A tryptophan on a loop of the target, a phospholipid methyltransferase from Burkholderia, marked one side of the binding site, and a helix rich in aromatic residues formed the other. All structures and binding outcomes here were computed, not measured.

Target sequence: MRIPEWMLFLRTWLRNPRRVGALAPSGPALAALITADIASDGAAVIELGAGTGVFTRALLARGVTSDRLVLVEADPAFASTLRHQFPALRIMQMDAAQLGMTGDFFGGARADAIVSGLPLVAMPLEQAVAIVHCAFARHLAAHGAFYQFTYVPRCPIPARYLEAMRIRAVRVGIAWMNFPPAVVYRFERRIDTIRHPWPGARPQRDSVAEATTLRGLDITRFSHAPSLDSSGAGPSTDGHPSS

Starting minibinder, 77 residues: ESEELIEQKKQSIRRLLKFSKEQGYSRESAKKVVREYMIFLMGDDDDDDDDSEDAKSFIENLEKSGEFEDIVDEFFN

Predicted starting complex, target first:
Amino acid sequence: MRIPEWMLFLRTWLRNPRRVGALAPSGPALAALITADIASDGAAVIELGAGTGVFTRALLARGVTSDRLVLVEADPAFASTLRHQFPALRIMQMDAAQLGMTGDFFGGARADAIVSGLPLVAMPLEQAVAIVHCAFARHLAAHGAFYQFTYVPRCPIPARYLEAMRIRAVRVGIAWMNFPPAVVYRFERRIDTIRHPWPGARPQRDSVAEATTLRGLDITRFSHAPSLDSSGAGPSTDGHPSS
Amino acid sequence: ESEELIEQKKQSIRRLLKFSKEQGYSRESAKKVVREYMIFLMGDDDDDDDDSEDAKSFIENLEKSGEFEDIVDEFFN
């Protein structure tokens, strides 16, 4: 079976660094869309895969203060450039898959939002799931949201994993003025978390079934404190920063 | 759909056609690829196909009014 022509077209654009100028003229449109929901009045924000700082600048421009913004960037060159560009920001040079190993970043408070420039669609599924799981389990406040963009209009996390983590994905919109157009998703906790109002009825069985379902999907392995062994794939797996 | 959103979609079409010309696509291949990509982008990855129908309607209306061909002419004349 042949790959659809539009996928080859998109892949050609993504692999051509001389065409990154399309991102430069329209990078503000994606940055505006992915940060639009973030409150300027004291929001605590983690940015994953900050790259060249396009979303970082948008967050600061919206009024997120330097002491309330943490950047996570695994690439030493990007991290060094970010430290030069944003000397007041905290920059954690680490693999986002290791978020489960960290303590909180905000003095005992959790983040109100995570903005992700990571190529979750292109990652091994286990790694993408671990990043989202750890984000919600360890870093996001109860009402916090995880914002992700992609060039493919598909949620990067399969529905079965989202359900196991009690998360739903909402399509925020398309940054049409970005080139190529970029789709933004918001991950958030489901409002109707399953509960048992009568403890004597079936609370133990549902809790066990829920835990078994989660373990059956093998997502707990991704959030363990792994060795600092690199993923081995390195920066060449995604080819493009978020900007 | 607001007029601003419609113009943003048209501008995205222009950028995609310009890129396809730079990559050596023929007029007809570029039209096909850009049409298919726009429909795909506007479609939802849910099991509901309603968004796919809306996307086809946007492109079909643009084609029926002659505007799609006018935009193609900007790059492939």
């Amino acid at each position: 079976m042949r790959i659809p022509e539009w996928m080859l077209f998109l892949r050609t654009w993504l692999r051509n660094p001389r065409r990154v100028g399309a991102l430069a003229p329209s990078g503000p449109a994606l940055a505006a869309l992915i940060t639009a929901d973030i409150a300027s009045d004291g929001a605590a924000v983690i940015e994953l895969g900050a790259g060249t700082g396009v979303f970082t600048r948008a967050l600061l421009a919206r009024g997120v203060t330097s002491d309330r913004l943490v950047l996570v960037e695994a690439d030493p060159a990007f991290a060094s450039t970010l430290r030069h560009q944003f000397p007041a920001l905290r920059i954690m040079q680490m693999d986002a898959a290791q978020l489960g190993m960290t303590g909180d970043f905000f003095g005992g408070a959790r983040a109100d939002a995570i903005v992700s420039g990571l190529p979750l669609v292109a990652m091994p599924l286990e790694q993408a799931v671990a990043i989202v799981h750890c984000a919600f389990a360890r870093h996001l406040a109860a009402h916090g949201a995880f914002y992700q963009f992609t060039y493919v209009p598909r949620c990067p996390i399969p529905a079965r994993y989202l359900e196991a983590m009690r998360i739903r994905a909402v399509r925020v919109g398309i940054a049409w003025m970005n080139f190529p157009p970029a789709v933004v998703y918001r991950f958030e906790r489901r409002i109707d978390t399953i509960r048992h109002p009568w403890p004597g009825a079936r609370p133990q069985r549902d809790s066990v079934a829920e835990a078994t379902t989660l373990r059956g999907l093998d997502i707990t392995r991704f959030s363990h404190a792994p060795s600092l062994d690199s993923s081995g794939a390195g920066p060449s797996t995604d080819g493009h920063p978020s900007s | 759909e607001s007029e601003e959103l419609i113009e943003q979609k048209k501008q995205s079409i222009r950028r995609l056609l310009k890129f396809s010309k730079e990559q050596g696509y023929s007029r007809e291949s570029a039209k096909k690829v850009v049409r298919e990509y726009m429909i795909f982008l506007m479609g939802d990855d849910d099991d509901d196909d309603d968004d796919s129908e809306d996307a086809k309607s946007f492109i079909e209306n643009l084609e029926k009014s002659g505007e799609f061909e006018d935009i193609v002419d900007e790059f492939f004349n």

The binder's first helix lay against target loop residues W176, M177 and F179 and reached F9, T12 and W13 on the target helix. Its second helix stretched from target E5 and W6 to W176 and R171.

Candidate 1, D45E, versus the starting design: predicted equivalent. Aspartate and glutamate in this binder loop both only grazed target P153 and R154, so lengthening the acid added little. D45 stayed.

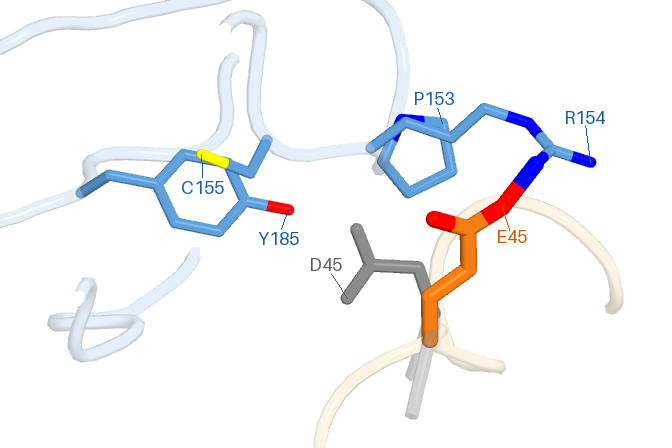
D45E, with the old side chain gray, the new one orange, and target P153, R154, C155 and Y185 blue. Here and below, any dashes link polar atoms that lie close in one sampled model; the discussion ignores those that don't recur across predictions.

The S12E, L16F and F40E mutations of candidate 2 greatly reduced predicted affinity. Binder S12 had brushed target W176 and P181, L16 had rested on target F9 and F179, and F40 on target W6, V152 and P153. No reliable pose emerged. Two acids facing nonpolar surfaces were plausibly costly, although no mutation was isolated.

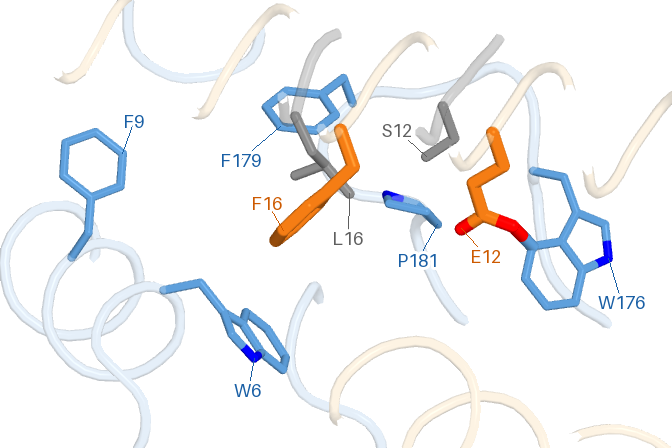
L16F and S12E with target F9, W176, F179 and P181.

Candidate 3 carried V33L, L41K and D45R. Predicted outcome: a large loss of affinity. Binder V33 had contacted target E5 and F9, while L41 lay against target W176 and P181. The new complex could not be placed with confidence. A charge at that hydrophobic leucine site was one possible cause among the three changes.

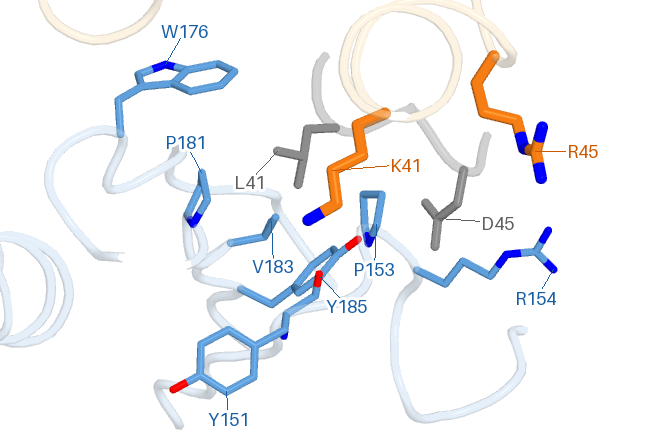
L41K and D45R, laid onto the earlier pose, with target P153, R154, W176 and P181.

In candidate 4, with K9T, Y37W and F40Y, the modelled interaction was severely weakened. Binder K9 had leaned on target W176, Y37 on target W6 and L10, and F40 also on W6. Enlarging two neighboring aromatics may have crowded the second helix, but there was no dependable pose to check.

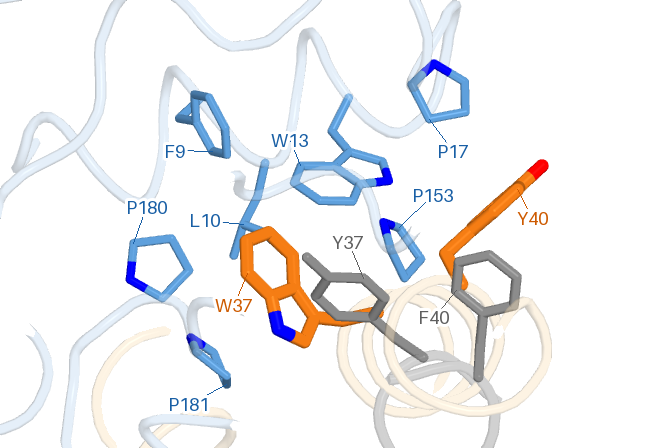
Y37W and F40Y with target F9, L10, W13 and P153.

Candidate 5, Q8V, versus the best design so far: predicted weaker. The glutamine on the binder's first helix had lain against target M177, and with valine the binding mode became uncertain. A short, branched side chain may have lacked the reach or suited the helix less well.

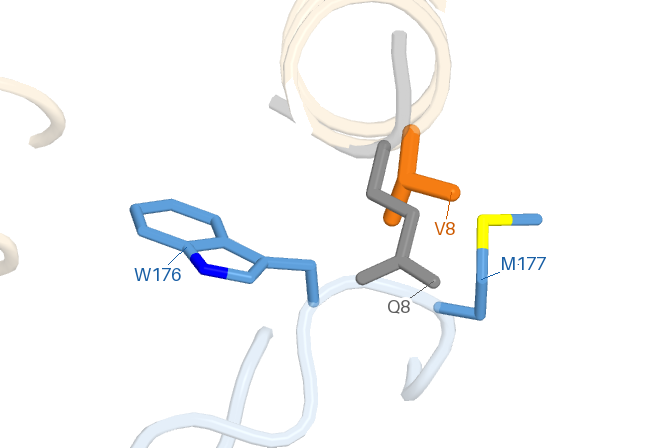
Q8V beside target W176 and M177.

The Q8I, R15K and L41I mutations of candidate 6 sharply reduced expected affinity and left no trustworthy pose. Binder R15 had hydrogen-bonded to the backbone of target M177 and rested on F179, a role lysine might fill poorly. All three residues had touched the same target loop, and their effects could not be separated.

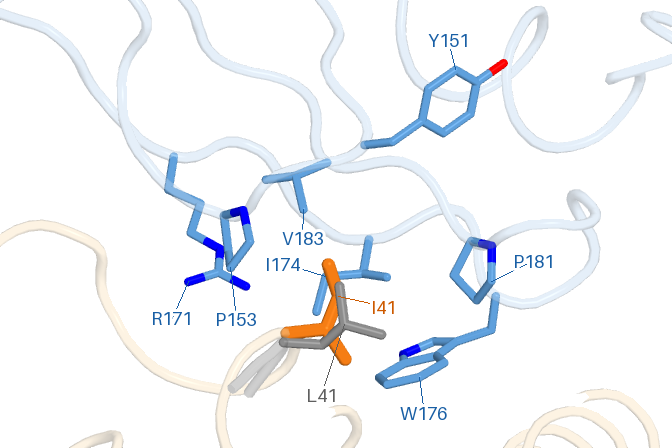
L41I among target R171, I174, W176 and P181.

Candidate 7 carried L16M. Predicted outcome: a gain of affinity. Leucine on the first helix had contacted target F9 and F179; methionine kept F9 and exchanged F179 for W13 and P181. Its flexible, unbranched chain probably fitted better between the target's helix and loop. L16M was carried forward.

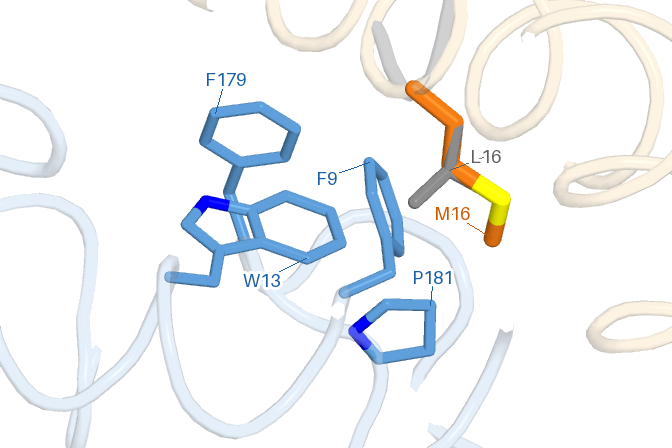
L16M among target F9, W13, F179 and P181.

In candidate 8, with Y25Q, D45I and D46E in the binder's loops, the computed interaction was weakened. Q25 scarcely reached target F9, where tyrosine had packed. I45 met target R171, giving up the aspartate's contact with R154 and hydrogen bond to the C155 backbone. Position 46 had no steady partner either way. Binder Y37 gained a hydrogen bond to the target Y151 backbone, apparently too little to compensate.

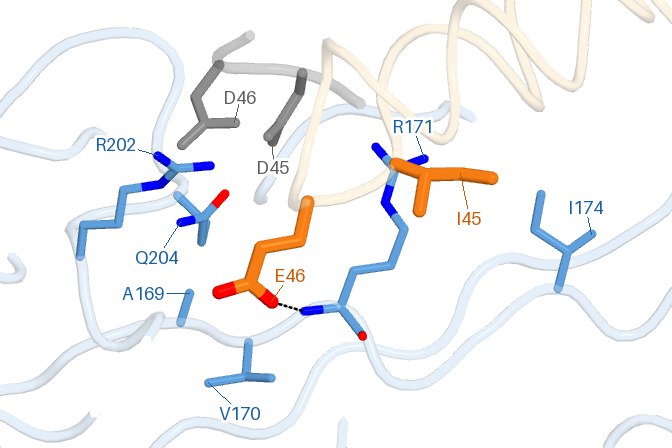
D45I and D46E, with the old binder laid onto the new pose, near target V170, R171 and I174.

Candidate 9, D44G, versus the best design so far: predicted equivalent. The binder loop lost its salt bridge to target R171, along with nearby hydrogen bonds to target R171 and C155, while binder F40 picked up target R154. Those polar links seemed to contribute little on balance. The mutation was not adopted here.

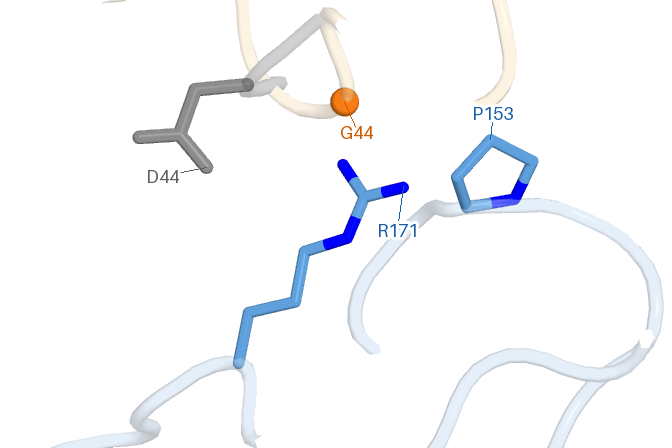
D44G near target P153 and R171.

The F40A mutation of candidate 10 greatly enhanced predicted affinity. Alanine on the second helix kept contact with target W6 and released V152 and P153. Meanwhile binder F19 reached target N16, and binder Y37 reached target W13. Removing the ring may have let neighboring residues settle against the target helix. F40A joined L16M in the best design so far.

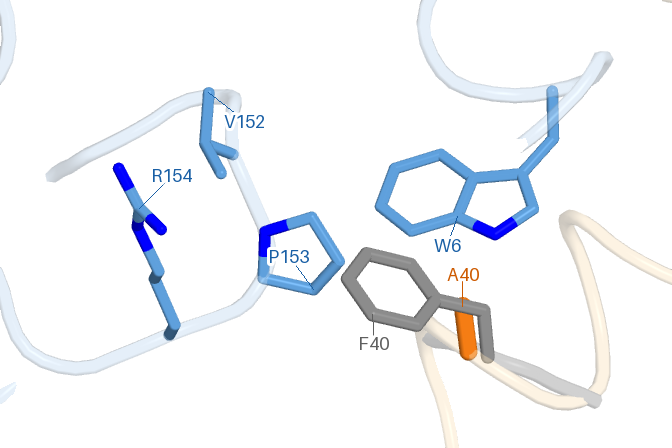
F40A with target W6, V152, P153 and R154.

Candidate 11 carried G43Q. Predicted outcome: essentially no change in affinity. At the end of the second helix, glycine had skimmed target R171, and glutamine only skimmed R154 and R171. Binder E36 lost contact with target W6 at no evident cost. G43 stayed.

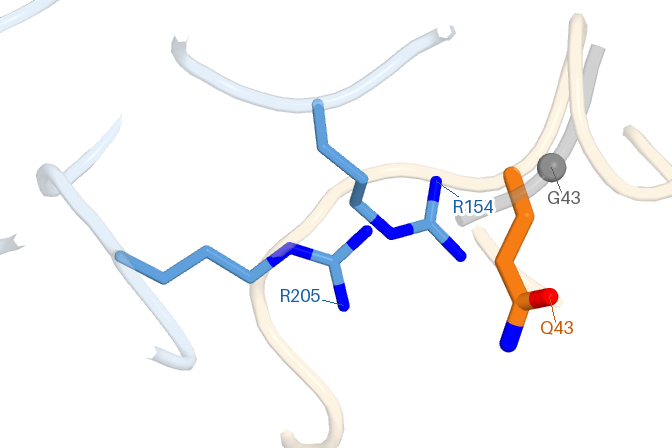
G43Q with target R154 and R205.

In candidate 12, M16I, the modelled interaction was weakened. Isoleucine held target F9 and W13 but lost P181, and binder V33 slipped off target W6. Branching next to the backbone probably made the side chain less adaptable than methionine.

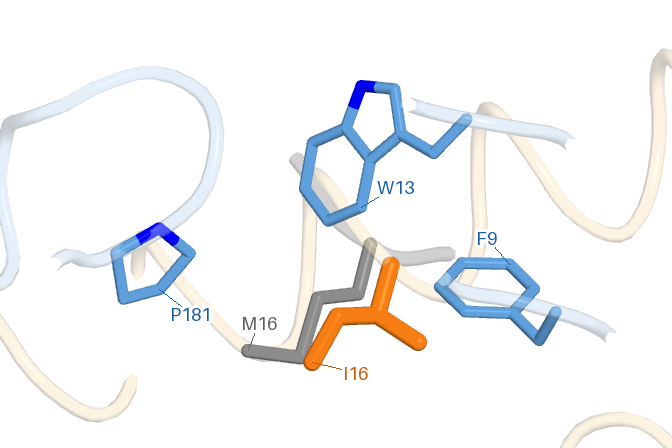
M16I with target F9, W13 and P181.

Candidate 13, M16V, versus the best design so far: predicted much weaker. Valine likewise kept target F9 and W13 and missed P181, while binder Y37 shifted from target F9 and W13 to L10 and P181. The same branching on a still smaller side chain seemed to worsen the fit.

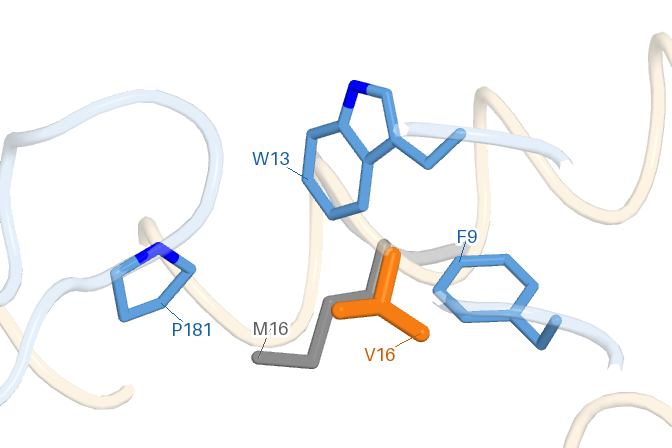
M16V with target F9, W13 and P181.

The S12F mutation of candidate 14 greatly reduced computed affinity. Where serine on the first helix had only brushed target W176 and P181, phenylalanine pressed on both and on W13, and binder M16 lost target P181. Despite its added contacts, the ring probably took up space that the surrounding residues needed.

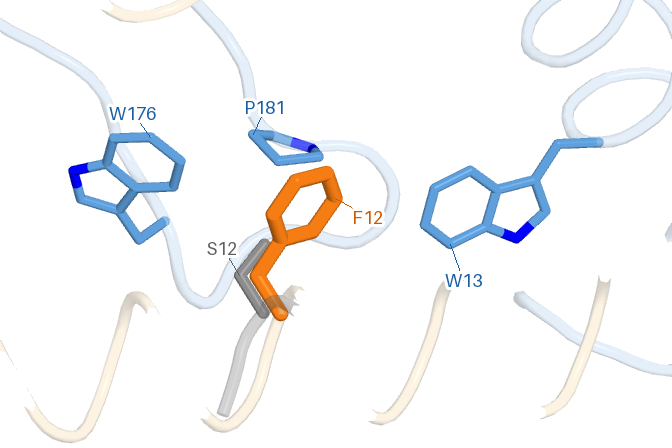
S12F among target W13, W176 and P181.

Candidate 15 carried M42L. Predicted outcome: about the same affinity. Both side chains lay against target W176 from the second helix, suggesting that either medium-sized hydrophobic residue would serve. M42 was retained.

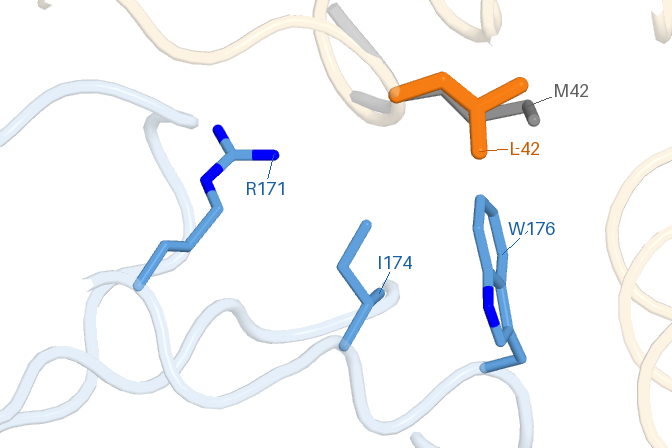
M42L with target R171, I174 and W176.

In candidate 16, with S20L, D44G and D51A, the predicted interaction was strengthened. Serine on the first helix had hardly reached target F9, whereas leucine covered F9 and T12. Binder Y25 moved from target F9 to hydrogen-bond with T12, binder F19 gained target F179, and binder M16 let go of target W13 and P181. G44 made only glancing contacts, and position 51, on the third helix, had no steady partner. Since D44G had been neutral earlier, the leucine's hydrophobic packing seemed the likeliest cause, though it was never tested alone. All three mutations were carried forward.

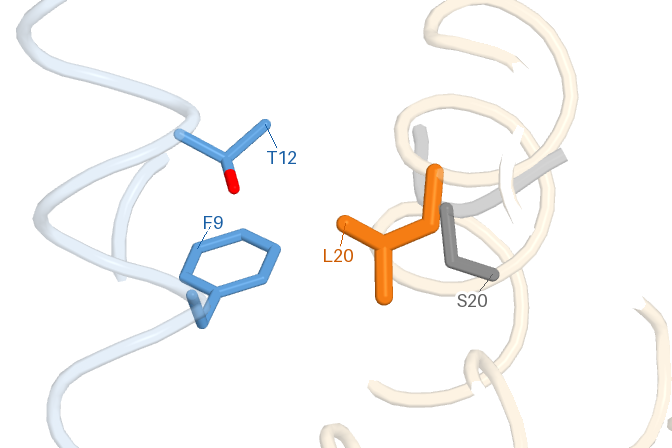
S20L beside target F9 and T12.

Candidate 17, S12V, versus the best design so far: predicted much weaker. Valine packed against target W176 and P181, and binder L5, M16 and V33 gained contacts. However, binder Q11 left target M177, binder R15 lost its hydrogen bond to that residue's backbone, and binder F19 left target F179. Even modest bulk here appeared to disturb how the first helix sat on the target loop.

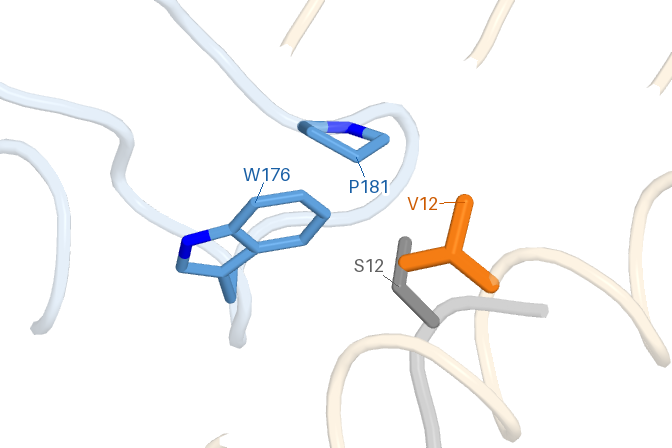
S12V beside target W176 and P181.

The best design overall was candidate 16, which combined L16M, S20L, F40A, D44G and D51A. It was predicted to bind far better than the start, with a confidently modelled interface.

Final sequence: ESEELIEQKKQSIRRMLKFLKEQGYSRESAKKVVREYMIALMGGDDDDDDASEDAKSFIENLEKSGEFEDIVDEFFN

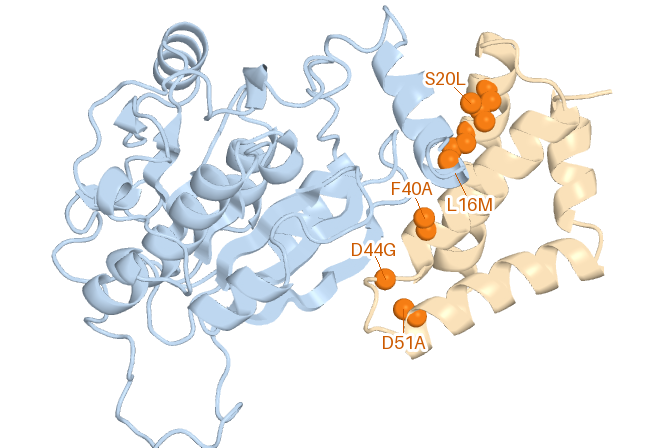
The final complex, with the target pale blue, the binder pale orange and the side chains that differ from the start as orange spheres.

The predictions favored a binder that covered both the target's aromatic helix and its W176 loop. Around target F9, that meant flexible methionine at binder position 16, aliphatic residues at 20 and 33, and aromatics at 19 and 37, bordered by a hydrogen bond from Y25 to target T12 and a salt bridge from K32 to target E5. Along the target loop, it meant long polar side chains at binder 8, 9, 11 and 15, with R15 bonding to the target backbone, and medium hydrophobic ones at 38, 41 and 42. Many of these were never varied alone.

The predictions also favored small residues at two binder positions, serine at 12 and alanine at 40, and were largely indifferent to the single changes at 43 to 45. They disfavored added bulk at 12, a ring at 40, beta-branched residues at 8 and 16 and, on the weaker evidence of combined mutations, charges at 12, 40 and 41.